Scientist: The surface this binder covers on uroporphyrin-III C-methyltransferase is a patch of loops bearing leucine and tryptophan, with arginines, lysines and a glutamate in those loops and the neighboring helices.

The target sequence is: MDIQIKRAYESADPADGYRILVDRLWPRGLTKEQVACDLWLKEIAPTTNLRKWFNHDHAKWAEFEQRYRDELSVNPGVKTLLDKAVEGKLTLLYGAHDTECNQAVVLRNYLLTQQ

The starting minibinder, 90 residues long, is: NRKILLQIILKVIAMLEKMSFDSVEDLLDEAREKLADETDAAFPDEKEADEAYIVIQGVVNEFDKKNPDIKDPKEYLKEFKKFAIEFFSQ

Folding the sequences together gives this model.
């Protein structure tokens, strides 16, 4: 499966394939045309409680990864993403400033384990 | 529906007015959360709720472009309330 992650603030590229926004909340300051997502799958994002608890705190990263994987294990949106991944390249869009410690990193790695 | 969107905005402003914020950035982070919750509650259809939320975010974006210098959260809410009422009355 070909799955990339990309900040929603980066320019859309035709090579991105199917573009899916995986945040609960719409990216601040961006128009629909700027985000250019084919799907806003907010149900796949971490729950509000998990997101607020993590609050981008690097010290909590390992626990965040495990708790988010636990949420994904019972999330029907995983099937939606896997079905799309069979059809072609996916680009998972996220709003966070931290390019290494965000939910899209965990989601991509999780989907790759489900092959 | 313009009337429903303004009602959502005013409800969220009222909630935020009861809170304290250290910055406009913190205010806006909480506003995004409350707007998402209220649009979901007002529009049972997910597509309609998403569209409503995006429209409301667009109004906030327009206000921010016209008012880039407001640093006080209380002033921000006061001025945004005026802007939103005027925006949806036209």
């Amino acid at each position: 499966m070909d799955i990339q992650i990309k900040r929603a603030y980066e320019s859309a590229d035709p090579a991105d394939g199917y573009r899916i926004l995986v945040d609960r909340l719409w990216p601040r300051g961006l128009t629909k045309e700027q985000v250019a997502c084919d799907l806003w799958l907010k149900e796949i994002a971490p729950t509000t409680n998990l997101r607020k608890w993590f609050n981008h705190d690097h010290a909590k990263w390992a626990e965040f990864e495990q708790r988010y994987r636990d949420e994904l294990s019972v999330n029907p949106g995983v099937k939606t993403l896997l079905d799309k991944a069979v059809e072609g390249k996916l680009t998972l869009l996220y709003g966070a400033h931290d390019t290494e410690c965000n939910q899209a990193v965990v989601l991509r790695n999780y989907l790759l384990t489900q092959q | 529906n313009r009337k429903i969107l303004l009602q959502i905005i005013l409800k969220v402003i009222a909630m935020l007015e009861k809170m304290s914020f250290d910055s406009v950035e913190d205010l806006l982070d909480e506003a995004r959360e409350k707007l998402a919750d209220e649009t979901d509650a007002a529009f049972p259809d997910e597509k309609e709720a998403d569209e409503a939320y995006i429209v409301i975010q667009g109004v906030v974006n327009e206000f921010d472009k016209k008012n880039p210098d407001i640093k006080d959260p209380k002033e921000y809410l006061k001025e945004f309330k005026k802007f939103a009422i005027e925006f949806f009355s036209q």

How do they fit together?

Colleague: Every structure and binding change here is a computational prediction, not a measurement. The binder uses its second and third helices. From helix 3, Y53 and I54 lie against target W26 and W40. From helix 2, R32 and E33 cover target L25. Around them, binder D29, E33, D40 and D50 form salt bridges with the target's basic residues.

Scientist: Is binding tighter or looser after Y53F?

Colleague: Neither, really, in the prediction. Like tyrosine, phenylalanine at this helix 3 position rests against target L25, W26 and W40, which suggests the hydroxyl adds little. The starting design remains the running best.

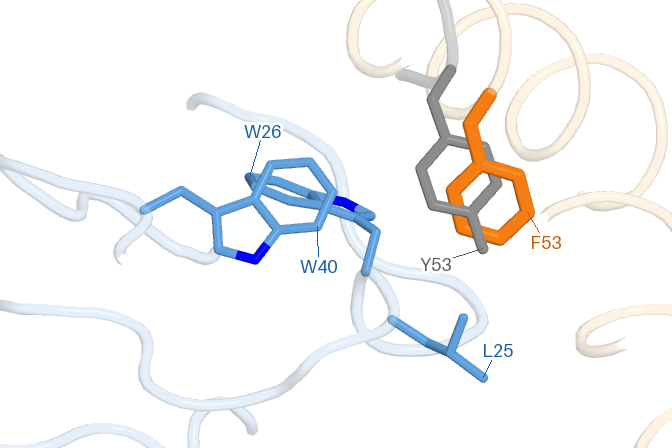
Y53F beside target L25, W26 and W40, with the old side chain gray, the new one orange and target residues blue. Dashes in these pictures mark polar contacts in a single prediction; the text goes by what most predictions agree on, which may be fewer bonds.

Scientist: Does E30F/N61M weaken the interaction?

Colleague: Yes, it is predicted to, and both mutations are dropped. Binder E30 on helix 2 grazes target K52, and N61 on helix 3 lies against target G29. The variant cannot be placed reliably on the target, so there are no new contacts to interpret, and neither mutation can be blamed alone.

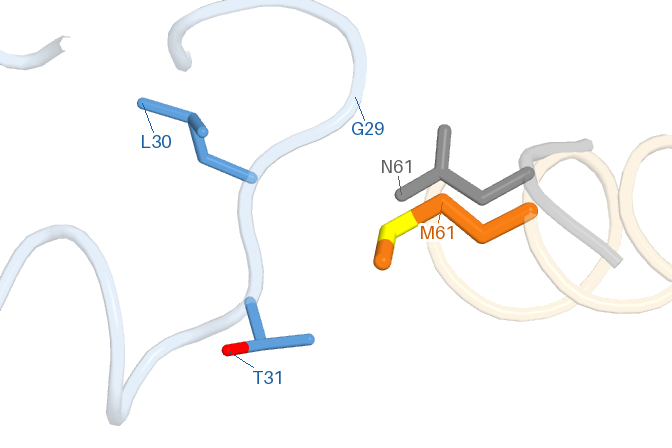
N61M, with target G29, L30 and T31.

Scientist: What is the verdict on A36G?

Colleague: Neutral for predicted binding, so alanine stays. On helix 2 it only brushes target L25, and glycine only brushes target R24, so there seems little packing to lose. Binder N61 gains a hydrogen bond to the backbone of target G29, without net benefit.

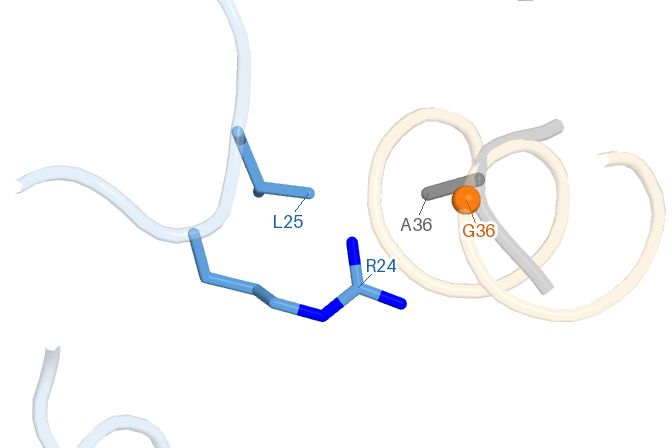
A36G, with target R24 and L25.

Scientist: How should D29H compare with the running best?

Colleague: Binding is likely comparable, and the mutation is not kept. This helix 2 position trades a salt bridge with target R28 for a faint contact with target N55, while binder N61 again bonds to target G29. The salt bridge appears dispensable, or its loss is offset.

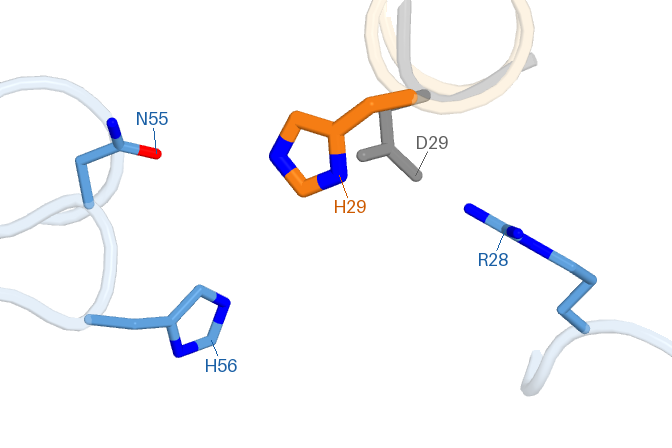
D29H, with target R28, N55 and H56.

Scientist: Tighter or looser after K47E?

Colleague: Neither, as modelled. The charge on this helix 3 residue reverses, but neither side chain keeps a contact with the target, which probably explains the indifference. Lysine stays.

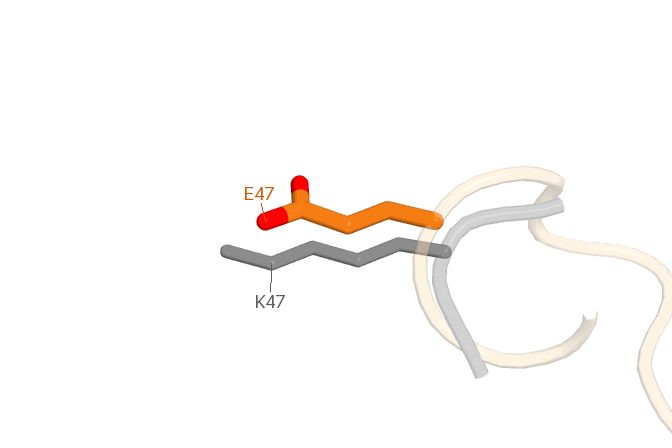
K47E, with no target residue near enough to be drawn.

Scientist: Does E30Q weaken the interaction?

Colleague: No, the computed interaction is essentially unaffected. Glutamine gives up the marginal contact with target K52, and binder R32 no longer sits near the like charge of target R28. The negative charge at binder position 30 seems unnecessary here. The running best is unchanged.

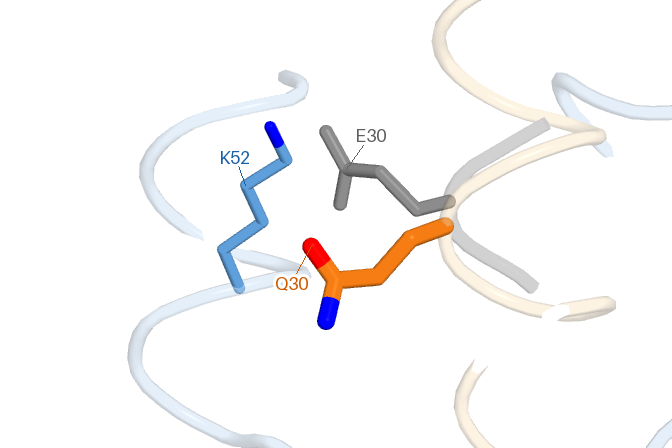
E30Q, with target K52.

Scientist: And the verdict on L28I/E46R?

Colleague: Beneficial, with a large predicted gain. On helix 3, binder E46 sits near target E43, acid against acid. Arginine turns that into a salt bridge and also leans on target K42. On helix 2, I28 packs against target R28, which leucine hardly reaches. Target R28 switches its salt bridge from binder D29 to E25, and binder N61 bonds to the backbone of target G29.

Charge relief and closer packing are both plausible causes, but this round cannot separate them. The double mutant becomes the running best.

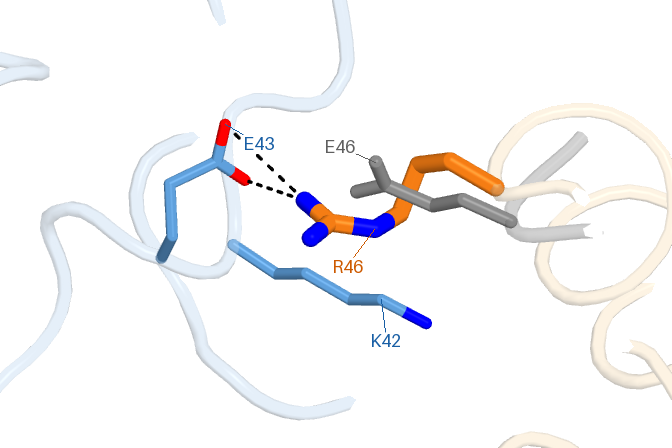
E46R, with target K42 and E43.

Scientist: What is expected of D40Y against that new running best?

Colleague: Binding is likely impaired. Binder D40 on helix 2 forms salt bridges with both target R24 and K42, whereas tyrosine merely lies against K42. Binder E33 picks up a bridge to target R24, but that apparently does not make up for losing an acid between two positive charges. Aspartate stays.

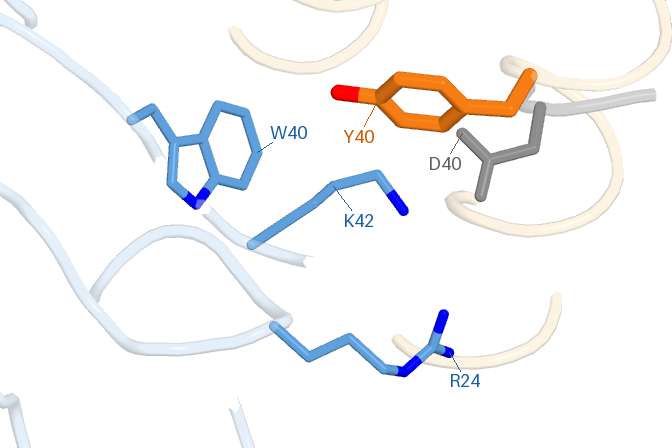
D40Y, with target R24, W40 and K42.

Scientist: Tighter or looser after E33W/D50L?

Colleague: Much looser, by prediction, so neither is kept. Two salt bridges go, from binder E33 on helix 2 to target R51 and from binder D50 on helix 3 to target K42. Tryptophan spreads over target R24, L25, T48 and R51, and leucine still touches target W40, though binder I54 loses that contact. Hydrophobic bulk seems a poor exchange for these charge pairs, but each mutation's share is unknown.

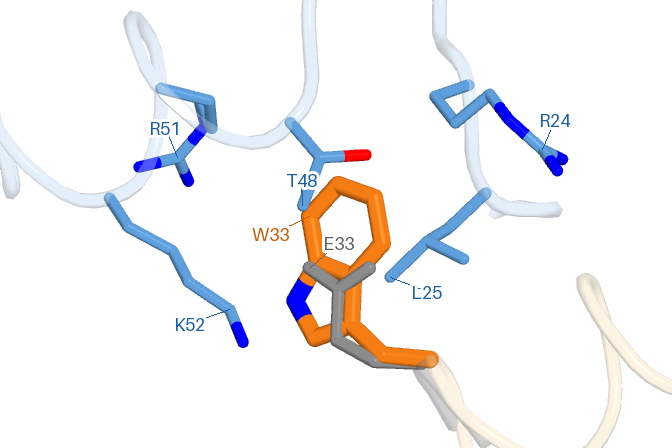
E33W, with target R24, L25, T48, R51 and K52.

Scientist: Does N61H weaken the interaction?

Colleague: No, predicted binding is about the same. Histidine stays against target G29 but loses the hydrogen bond to its backbone, and binder I28 comes off target R28. Neither lost contact looks essential. The running best stands.

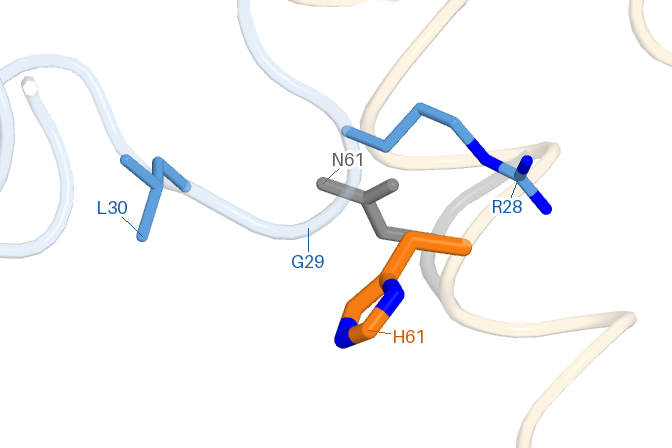
N61H, with target R28, G29 and L30.

Scientist: What is the verdict on Y53L/N61Q?

Colleague: Detrimental, with a large predicted loss, and the pair is discarded. Binder Y53 spans target L25, W26 and W40, while leucine reaches only W40. Glutamine preserves both the packing and the hydrogen bond at target G29, and binder I28 again leaves target R28. The missing aromatic ring is the likelier cause, although no round tests Y53L alone.

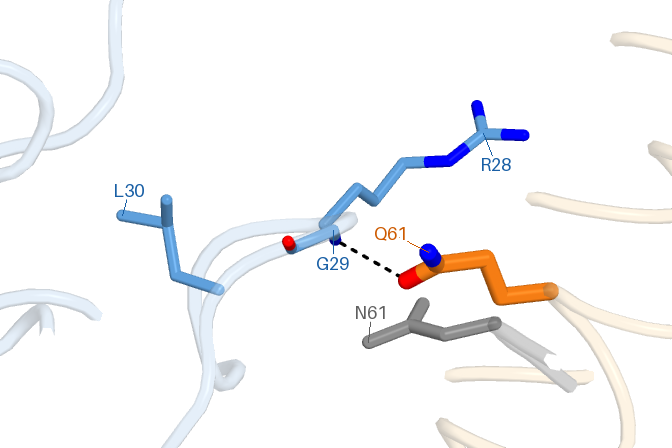
N61Q, with target R28, G29 and L30.

Scientist: How should E30V compare with the running best?

Colleague: It is likely to bind worse, so glutamate stays. The light touch on target K52 disappears, but it does with glutamine too, at no predicted cost, so the contacts do not explain this. One possibility is that valine, branched close to the backbone, suits the helix less well.

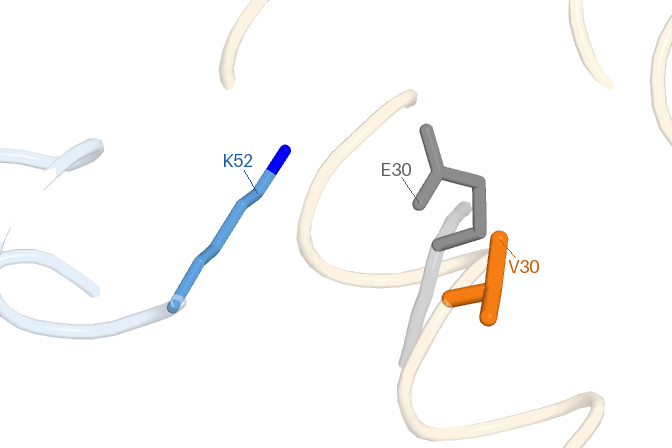
E30V, with target K52.

Scientist: Tighter or looser after R46S?

Colleague: Neither, really, according to the model. Serine loses the salt bridge to target E43 and the packing against target K42, and makes no lasting contact of its own. The earlier gain may therefore owe more to removing the glutamate, or to L28I, than to arginine's contacts. The running best keeps R46.

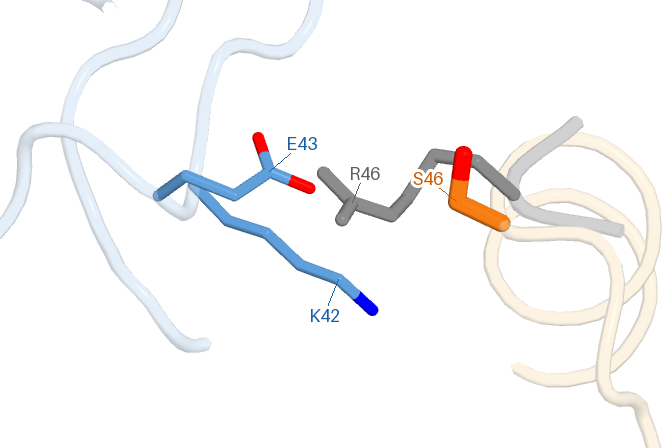
R46S, with target K42 and E43.

Scientist: Does N61D weaken the interaction?

Colleague: No, the interaction is predicted to tighten, and N61D joins the running best. Aspartate keeps asparagine's packing and backbone hydrogen bond at target G29, while binder I28 loses its packing against target R28. Those contacts do not account for the gain. A negative charge of the same shape may suit a loop that carries target R28, but that is an inference.

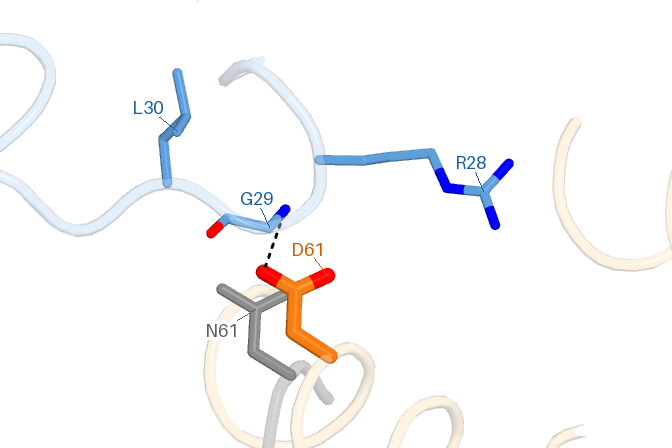
N61D, with target R28, G29 and L30.

Scientist: Your verdict on R32N/E51W?

Colleague: Detrimental to predicted binding, so both are left behind. Binder R32 on helix 2 lies along target L25 and R28, despite the latter's like charge, and hydrogen-bonds to the backbone of target W26. Asparagine retains only the L25 contact. On helix 3, binder E51 skims target K32, and tryptophan finds no steady partner.

Elsewhere, binder I28 regains target R28, binder D29 and E33 form bridges to target R51 and R24 respectively, and binder R46 stops packing against target K42. Losing arginine's reach at position 32 may outweigh the gains, though E51W could contribute.

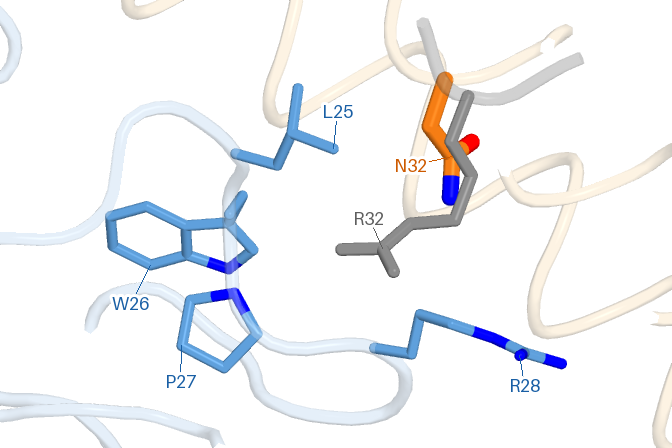
R32N, with target L25, W26, P27 and R28.

Scientist: What outcome is expected for D50Q?

Colleague: Binding is likely comparable, and aspartate stays. Glutamine gives up the salt bridge to target K42, but still rests on target W40 and adds a hydrogen bond to its backbone. Binder D40 loses its bridge to target R24, and binder R46 moves off target K42, shedding both packing and a like-charge contact. These changes may roughly cancel.

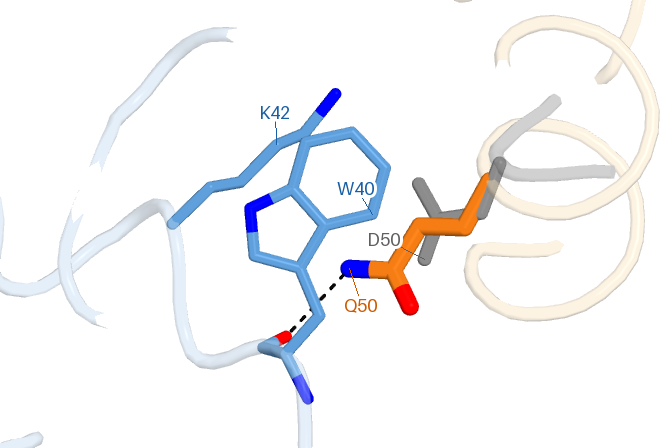
D50Q, with target W40 and K42.

Scientist: Tighter or looser after A36L?

Colleague: Tighter, in the prediction, and the mutation is carried forward. Alanine scarcely reaches target R24 and L25, whereas leucine packs against both and against target K42. It probably fills space that alanine and glycine leave open.

Its neighbors shift too. Binder E33 trades packing against target K52 for packing and a salt bridge with target R24, and binder D29 pairs with target R51. Binder D40 loses its bridge to target R24, and binder R46 its packing against target K42.

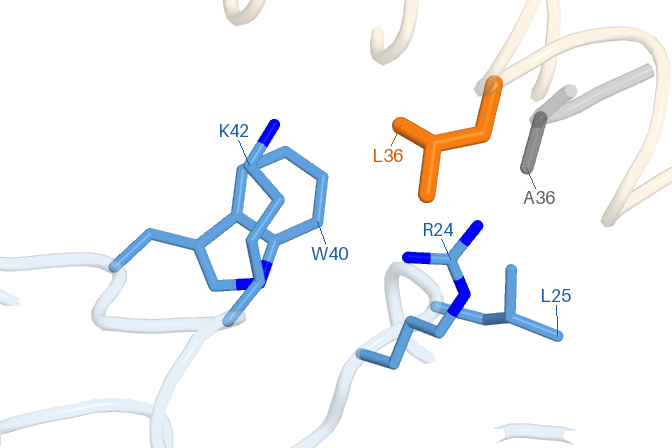
A36L, with target R24, L25, W40 and K42.

Scientist: Which variant ranks highest overall?

Colleague: The one carrying L28I/A36L/E46R/N61D. It is predicted to bind far better than the start, and its interface is modelled with confidence.

Its sequence is: NRKILLQIILKVIAMLEKMSFDSVEDLIDEAREKLLDETDAAFPDRKEADEAYIVIQGVVDEFDKKNPDIKDPKEYLKEFKKFAIEFFSQ

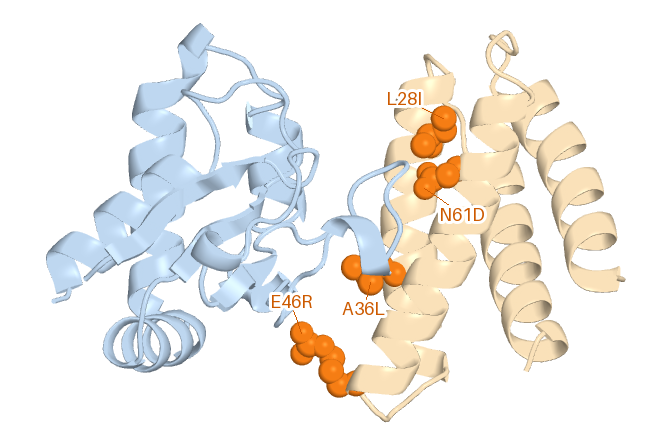
The final complex, with the target pale blue, the binder pale orange and side chains that differ from the start as orange spheres.

Scientist: So what does this target want from a binder?

Colleague: The predictions favor a packed center bordered by acids. In the center, they favor leucine at binder position 36 against target R24, L25 and K42, and an aromatic ring, tyrosine or phenylalanine, at 53 against target W26 and W40. Binder I54 and R32 also hold target W26. Around these, they favor aspartate at binder 40 beside target K42, aspartate at 61 by target R28 and G29, and probably glutamate at 33 between target R24 and R51. Binder position 50 accepts aspartate or glutamine, and 46 accepts arginine or serine. Isoleucine at 28 accompanies a large predicted gain, but its own part is unresolved.

They argue against tyrosine at binder 40 and valine at 30. Less firmly, because the evidence comes from paired mutations, they also argue against an acid at 46 facing target E43, smaller side chains at 32 and 53, and hydrophobic replacements for the acids at 33 and 50.